Reading substitutions in a nanobody designed against a cupin protein

The target, a cupin domain-containing protein from Bacillota, has this sequence: MKVVKRRQLEGQENLQPLRILISGKNNEKNDCLAGLAFLYPGQRIPSSGFLLHPTEEFLYVKSGTIRIETHKEWDVAEEGDLILMPPCEPHFNVNISDKQAELLWCRSSA

The binder, a nanobody, starts from this sequence: QVQLQESGGGLVQAGGSLRLSCAASGSSIIDDIAGWYRQAPGKQREFVAISRDGKSHYAGSVKGRFTISRDNAKNTVYLQMNSLEPEDTAVYYCNVWRGTSQYWGQGTQVTVSA

In silico complex, binder last:
């Protein structure tokens, strides 16, 4: 059992709009990855182009309001919403709220 | 460049309705994400509704009561607000996203009395 303390990550939140602050693994096989992401108001992640992940990812919106776009569609997630992103689906996120957005993300290992 | 001007705000009793308009000038907004935000006294500005390509999304607090619509021929975005509550009292801002740029109107005051 591992506990990653959020306090150990304080003082880093002012550096980058999106960063991996927490990585969790269940065993030596690295079955899953999880972390936090922080977006400033109006911030797009990635700043240009699209994100692409080889495995399924879900995102939980802890705070803020996120617009998500793929090549085919777009949607909005508010606080408390979950987003399921299929493997290999190019996408980007925009924080459309006037406050910093915080997301919990999790995806399986390749 | 695009300029945005809101109108239609005012004082209304709880349970009432208002229709806000946002006239865009300078260029067509037909391909942009257009929407509405609001800012209550002492609070951060919050998302209300956005629309593009005939699809609309609403904040949970207004879903079912507010309707965003567009008249592309008039280059205008509307917000129909029904079943208004005192908690809807705010300055309402029109917003347009064009690529990485945002454009804002000056805002229109909506006051809902009990």
């Amino acid at each position: 059992m591992k506990v990653v303390k959020r306090r150990q990550l304080e003082g880093q939140e002012n550096l980058q709009p999106l960063r991996i602050l927490i990585s969790g693994k269940n065993n030596e096989k690295n079955d899953c990855l999880a972390g936090l992401a922080f977006l400033y108001p109006g911030q797009r992640i990635p700043s240009s182009g699209f994100l692409l992940h080889p495995t399924e990812e879900f995102l939980y919106v802890k705070s803020g309001t996120i617009r998500i776009e793929t090549h085919k569609e777009w949607d909005v997630a508010e606080e408390g919403d979950l987003i399921l992103m299929p493997p290999c689906e190019p996408h980007f996120n925009v924080n459309i709220s006037d406050k910093q957005a915080e997301l919990l993300w999790c995806r399986s290992s390749a | 460049q695009v300029q945005l001007q809101e109108s239609g705000g005012g004082l209304v009793q709880a349970g009432g309705s208002l229709r806000l308009s946002c006239a865009a000038s300078g260029s067509s907004i037909i391909d942009d994400i257009a929407g509405w935000y609001r800012q209550a006294p002492g609070k951060q500005r919050e998302f209300v509704a956005i629309s593009r390509d005939g699809k609309s999304h609403y904040a949970g607090s207004v879903k079912g009561r507010f309707t965003i619509s567009r008249d592309n021929a008039k280059n205008t975005v509307y917000l129909q607000m029904n079943s208004l509550e005192p908690e809807d009292t705010a300055v309402y801002y029109c917003n347009v996203w064009r690529g990485t740029s945002q454009y804002w109107g000056q805002g229109t005051q909506v006051t809902v009395s009990a």

The site spans target strand residues G42, R67, E69, W74, D75, V76, V94 and N95, and loop residues T65, E78, I96, D98 and K99. The nanobody meets it with all three CDR loops and with its framework, where Y37, R45, F47 and G60 touch target I96, D98, T65, V76 and E78. Numbering runs sequentially along each chain, with no antibody scheme. Every structure and effect described here is computed rather than measured. Each candidate carries one substitution and is compared with the current lead, initially the starting design.

Is I50V, in the binder's CDR2, an improvement or a regression in predicted binding? Neither; it performs on par, and the lead is unchanged. Isoleucine rests against target W74 and V76, while valine, one carbon smaller, reaches only W74. The V76 contact appears dispensable in this setting.

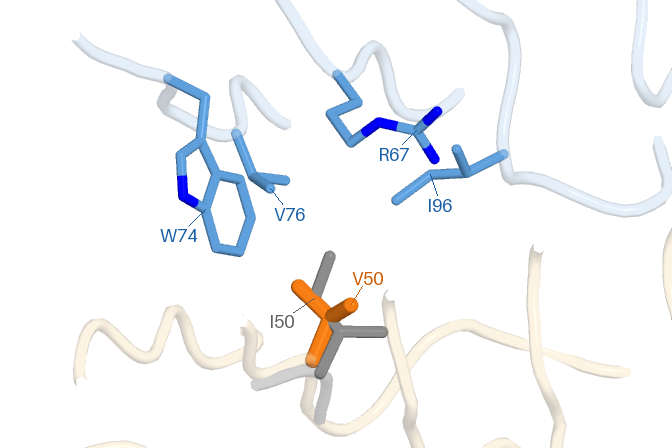
I50V is shown with target R67, W74, V76 and I96 in blue, the old side chain in gray and the new one in orange. Here and below, any dashes link polar atoms that lie close in one sampled model; a bond that most other predictions lack is treated as absent in the text.

Does I33P, in CDR1, retain, exceed or fall short of the current lead's predicted binding? It exceeds it and becomes the lead. Both residues lie against target R67, but proline restricts the backbone and may hold the loop in a useful shape. Nearby, binder R52 gains a backbone hydrogen bond to target W74 while approaching the like-charged R67. Binder I50 and H57 stop packing against target V76 and D75, respectively.

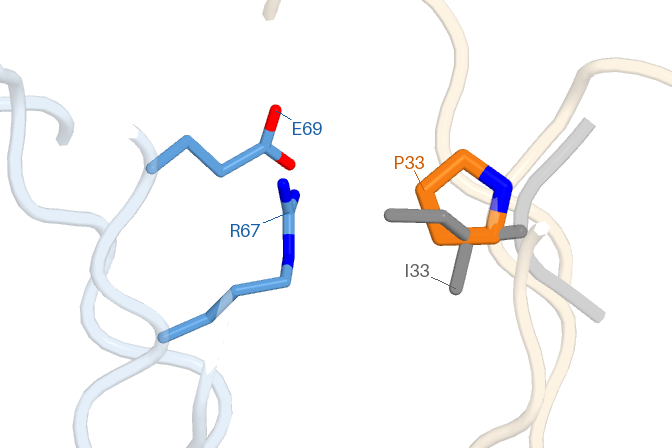
I33P is shown with target R67 and E69.

What does T100L, in CDR3, do to predicted affinity? Affinity decreases, so threonine stays. It only grazes target R44 and S47, whereas leucine settles against R44. An added contact need not help: a greasy side chain may be a poor neighbor for this polar patch.

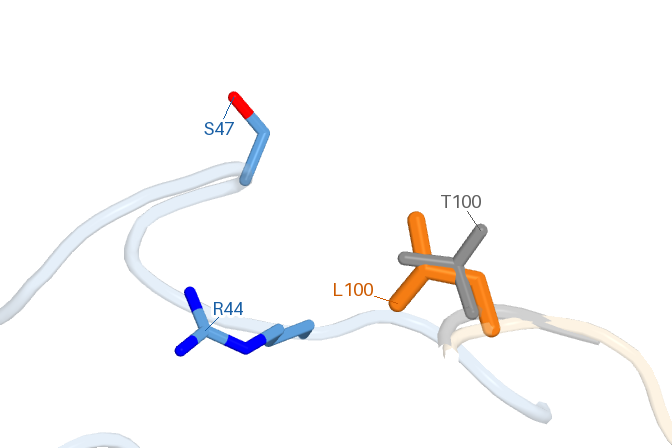
T100L is shown with target R44 and S47.

Does W97I, also in CDR3, improve or worsen modelled binding? It is a large regression and is discarded. Tryptophan covers target G42, V94 and I96; with isoleucine, the binder cannot be placed reliably. Hydrophobicity alone seems insufficient, and a broad ring is probably needed to span this surface.

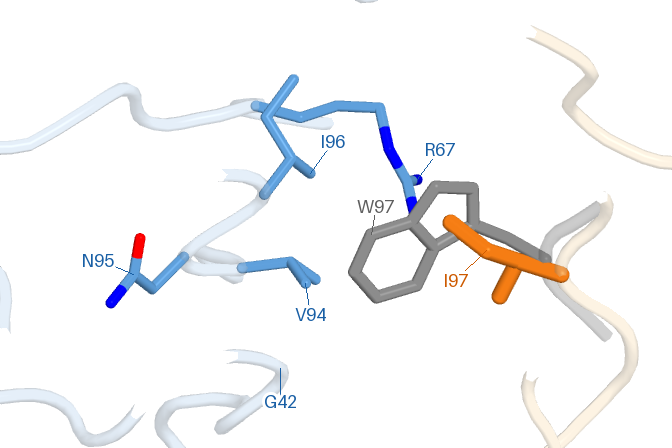
W97I, laid onto the earlier design's pose, is shown with target G42, R67, V94, N95 and I96.

How does K55E, in CDR2, compare with the current lead in expected binding? It falls short, and lysine stays. Lysine lies along target W74, hydrogen bonds to its backbone and forms a salt bridge with target D75. Glutamate keeps only the packing and brings a negative charge toward an acidic residue. Binder H57 regains its contact with D75, apparently without making up the loss.

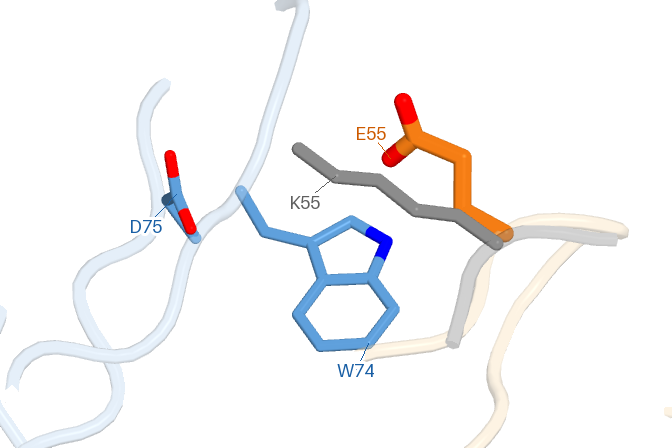
K55E is shown with target W74 and D75.

What happens to computed affinity when I50V is made in the lead that carries P33? Affinity drops sharply, and isoleucine stays. Either residue touches target W74, and the only contact lost is binder R52's close approach to target R67, which hardly explains the drop. A substitution that was neutral in the starting design need not stay neutral after a change elsewhere.

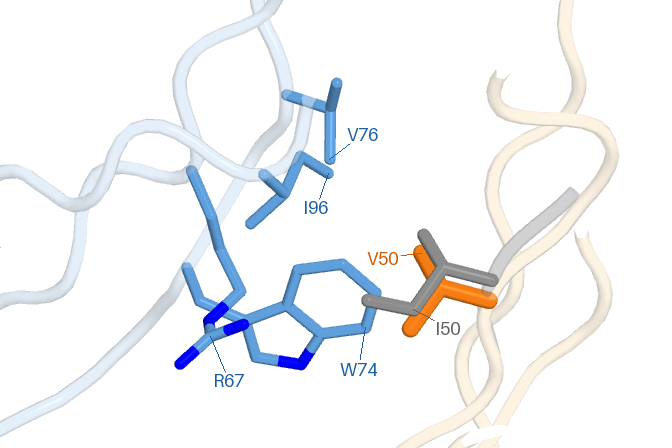
I50V is shown with target R67, W74, V76 and I96.

Is R52K, in CDR2, a step forward or back in predicted binding? A step forward, and it becomes the lead. Lysine preserves arginine's salt bridge with target E69 and its packing and backbone hydrogen bond with target W74. It also lies snugly against E69 and no longer crowds target R67. The smaller charged tip plausibly keeps the attraction while easing the repulsion.

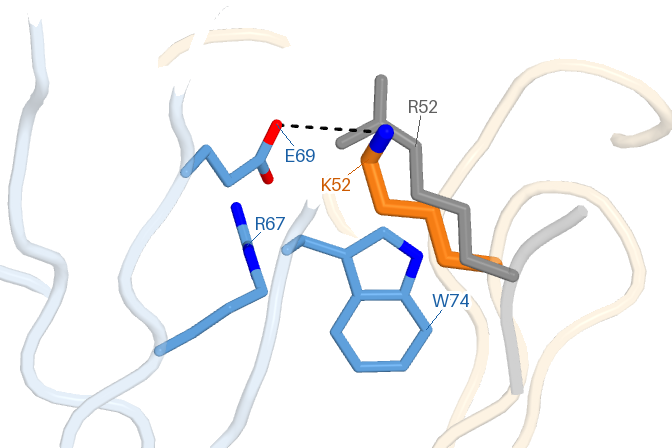
R52K is shown with target R67, E69 and W74.

Does K55F match, beat or trail the current lead in modelled binding? It trails, and is set aside. Phenylalanine still lies against target W74 but cannot donate lysine's hydrogen bond to that residue's backbone. Glutamate loses the same bond, which suggests that packing alone is not enough here.

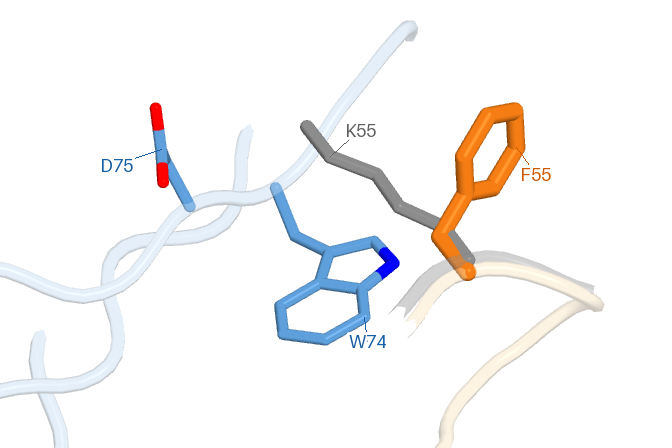
K55F is shown with target W74 and D75.

How does A59S, in CDR2, affect expected affinity? It has no discernible effect and is not kept. Alanine and serine both merely brush target E78, so the added hydroxyl seems to find little to do. Elsewhere, binder Q44 gains a hydrogen bond to the backbone of target D98, without evident benefit.

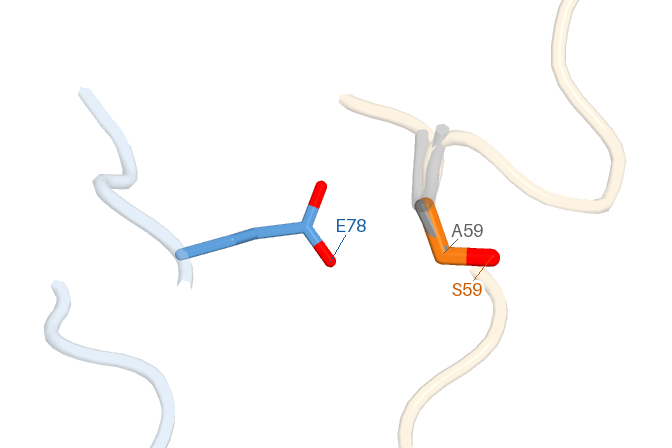
A59S is shown with target E78.

Is I50G an improvement or a regression in computed binding? A regression, so the lead stands. Without a side chain, this binder position all but loses touch with target W74, and the nanobody adopts a different pose. Isoleucine may help to seat CDR2 against the target's ring.

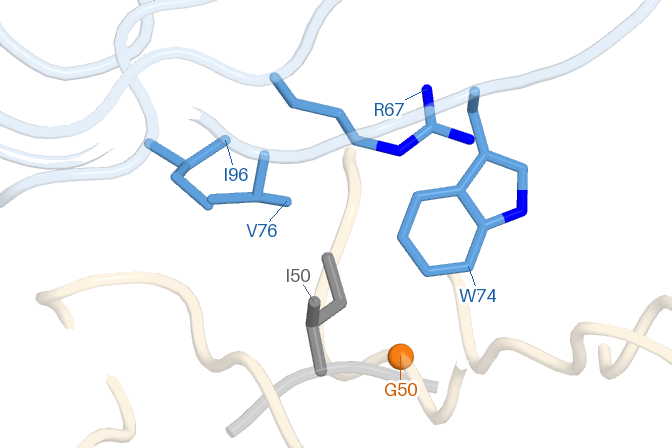
I50G is shown with target R67, W74, V76 and I96.

Does Q102V, in CDR3, retain, exceed or fall short of the lead's predicted binding? It retains it, and the lead is unchanged. Glutamine skims target G42, while valine makes no consistent contact. So marginal a touch probably contributes little.

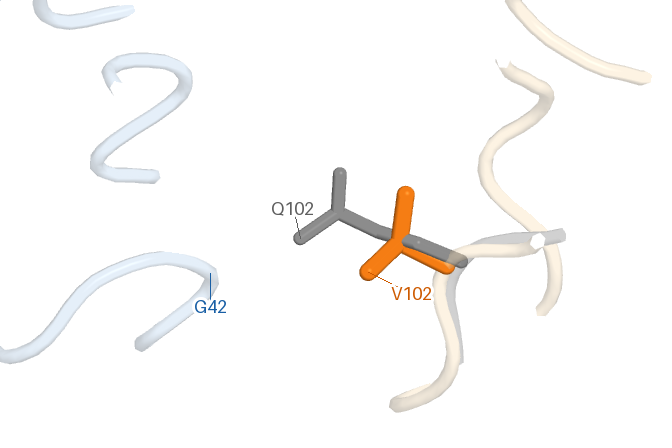
Q102V is shown with target G42.

What is the effect of P33L on modelled affinity? Affinity falls steeply, and proline stays. Proline sits against target R67, whereas the leucine candidate yields no dependable pose. Isoleucine does allow one in the starting design, so size alone is an unlikely cause; the shape of the residue, or its influence on CDR1, may matter more.

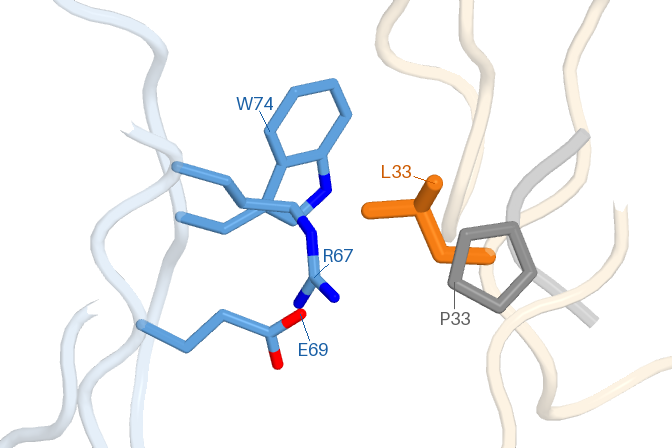
P33L is shown with target R67, E69 and W74.

Does Y58W, in CDR2, make expected binding better or worse? Neither; it is on par and is not carried forward. Both aromatic residues have only glancing contact with target E78, and the larger ring gains no new partner.

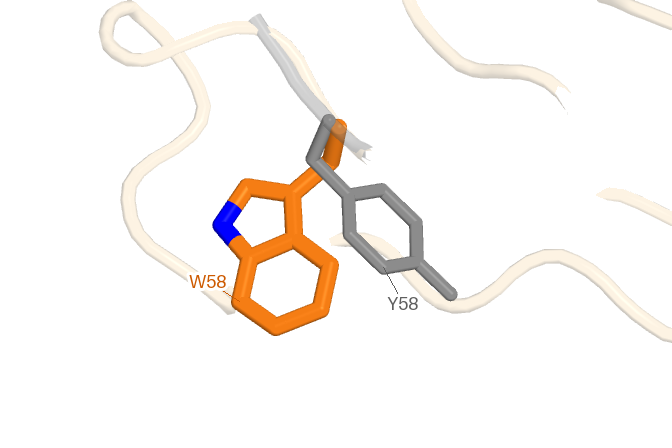
Y58W is shown, with no target residue close enough to be drawn.

Where does I50L stand against the current lead in computed binding? It holds level, and isoleucine stays. Leucine keeps the contact with target W74 and also reaches target R67, while binder P33 loses its own contact with R67. An aliphatic side chain of the same size seems an adequate replacement.

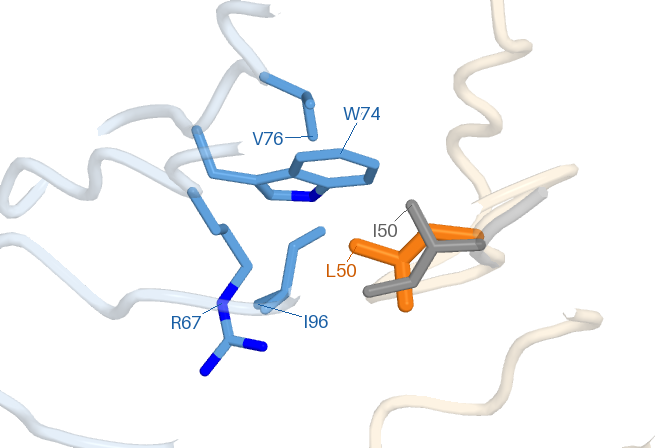
I50L is shown with target R67, W74, V76 and I96.

How does predicted affinity respond to K52Y? It decreases greatly, and lysine stays. Tyrosine cannot reproduce the salt bridge with target E69, and no trustworthy pose emerges. Since both arginine and lysine make that bridge, the likely cause is the missing charge, perhaps compounded by a rigid ring beside target W74.

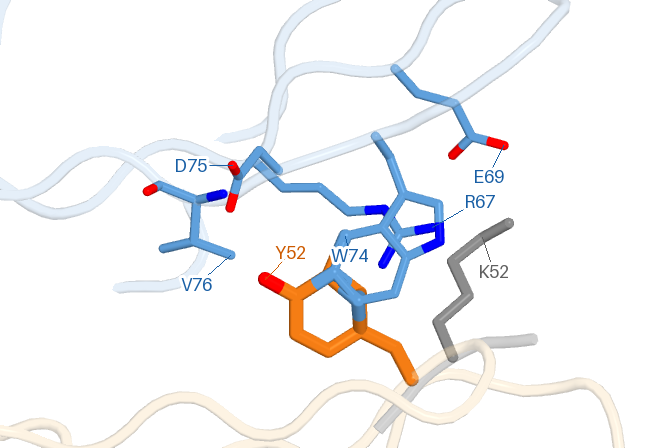
K52Y is shown with target R67, E69, W74, D75 and V76.

Is Y58R an improvement or a regression in modelled binding? An improvement, and it becomes the lead. Like tyrosine, arginine is only at the fringe of target E78, but neighboring binder H57 now hydrogen bonds to that glutamate. The benefit may therefore be indirect, through a small adjustment of the loop.

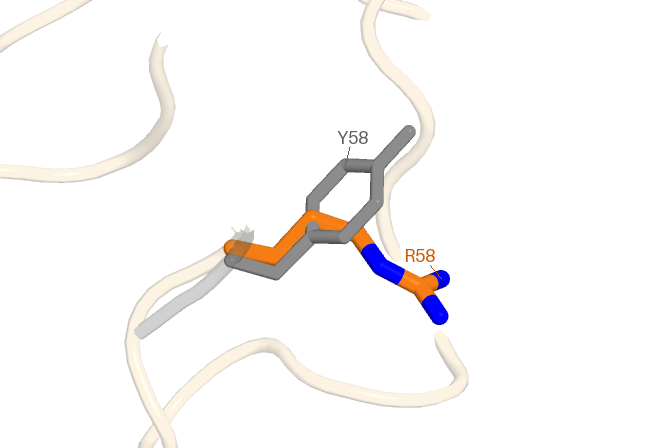
Y58R is shown, with no target residue close enough to be drawn.

Does I50D keep, surpass or fall below the current lead's expected binding? It falls far below and is discarded. Aspartate trades the packing against target W74 for a salt bridge with target R67. Binder F47 picks up target V76, but binder K55 loses its hydrogen bond to the W74 backbone. The new charge pair apparently cannot repay the weakened hold on W74.

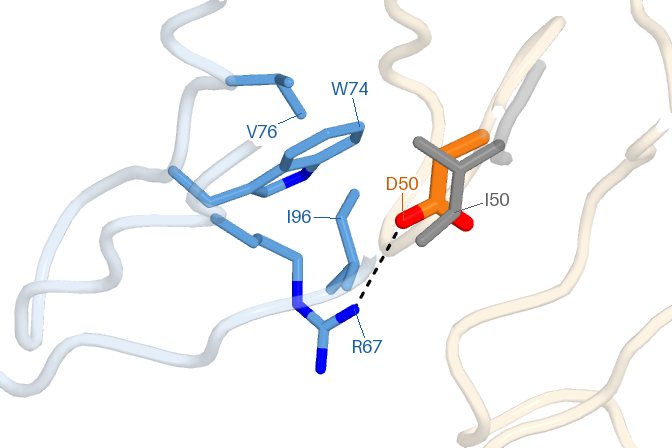
I50D is shown with target R67, W74, V76 and I96.

What does S56N, in CDR2, do to computed affinity? Nothing discernible, so serine stays. Both small polar residues make only passing contact with target W74, which suggests that this position has little part in holding it.

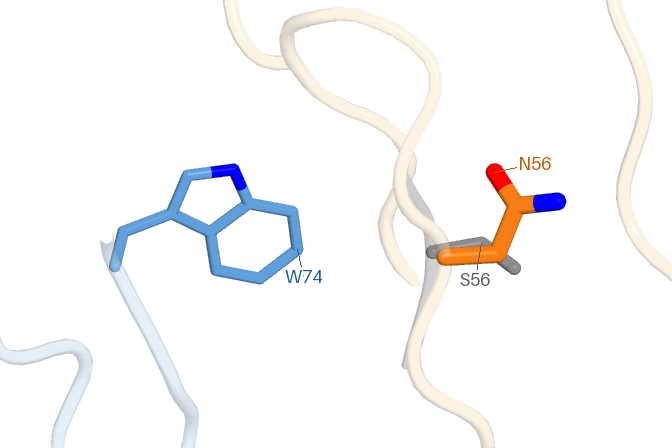
S56N is shown with target W74.

Is R58H a gain or a loss in predicted binding? Neither; it performs on par, and arginine stays. Both residues remain on the margin of target E78. Because histidine is usually uncharged, arginine's advantage over tyrosine cannot confidently be credited to charge.

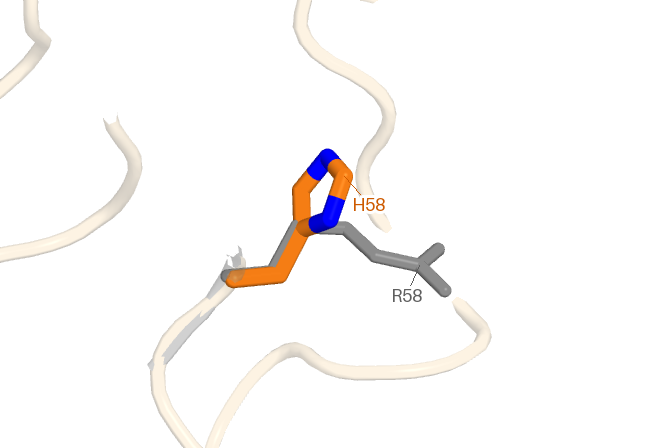
R58H is shown, with no target residue close enough to be drawn.

The best design overall carries I33P, R52K and Y58R. It has a confidently modelled interface and far better predicted binding than the start, and its sequence is: QVQLQESGGGLVQAGGSLRLSCAASGSSIIDDPAGWYRQAPGKQREFVAISKDGKSHRAGSVKGRFTISRDNAKNTVYLQMNSLEPEDTAVYYCNVWRGTSQYWGQGTQVTVSA

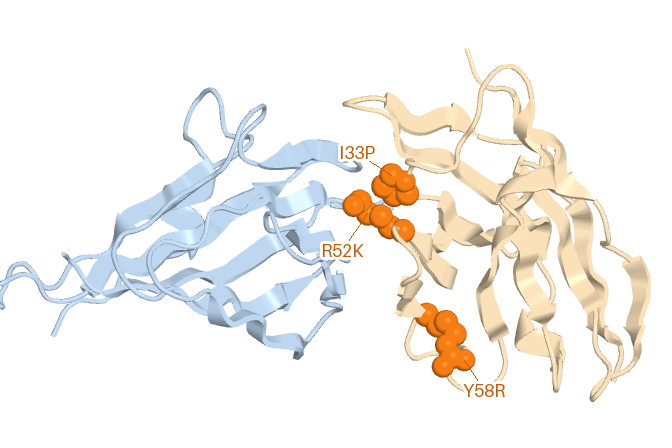
The whole final complex is shown with the target in pale blue, the binder in pale orange and the side chains that differ from the start as orange spheres.

What, then, does this target want from a binder? The predictions favor a broad aromatic ring, binder W97, over target G42, V94 and I96, and a close hold on target W74 by CDR2. That hold takes isoleucine or leucine at binder position 50, lysine at 52 to pair with target E69 without crowding R67, and lysine at 55 to bond with the W74 backbone beside acidic D75. Proline is preferred at binder position 33, against target R67. Arginine or histidine suits position 58, while positions 56, 59 and 102 tolerate the substitutions tried. The framework also contributes, though it is never varied: binder Y37 and F47 meet target I96, binder Q44 and R45 engage target D98, and binder G60 joins H57 of CDR2 in bonding to target E78.

The predictions argue against replacing the binder's W97 with isoleucine, shrinking position 50 or making it acidic, giving up the positive charge at 52 or 55, and placing leucine at 33 or 100. They favor preserving the contacts around target W74 and I96 over adding a new contact at their expense.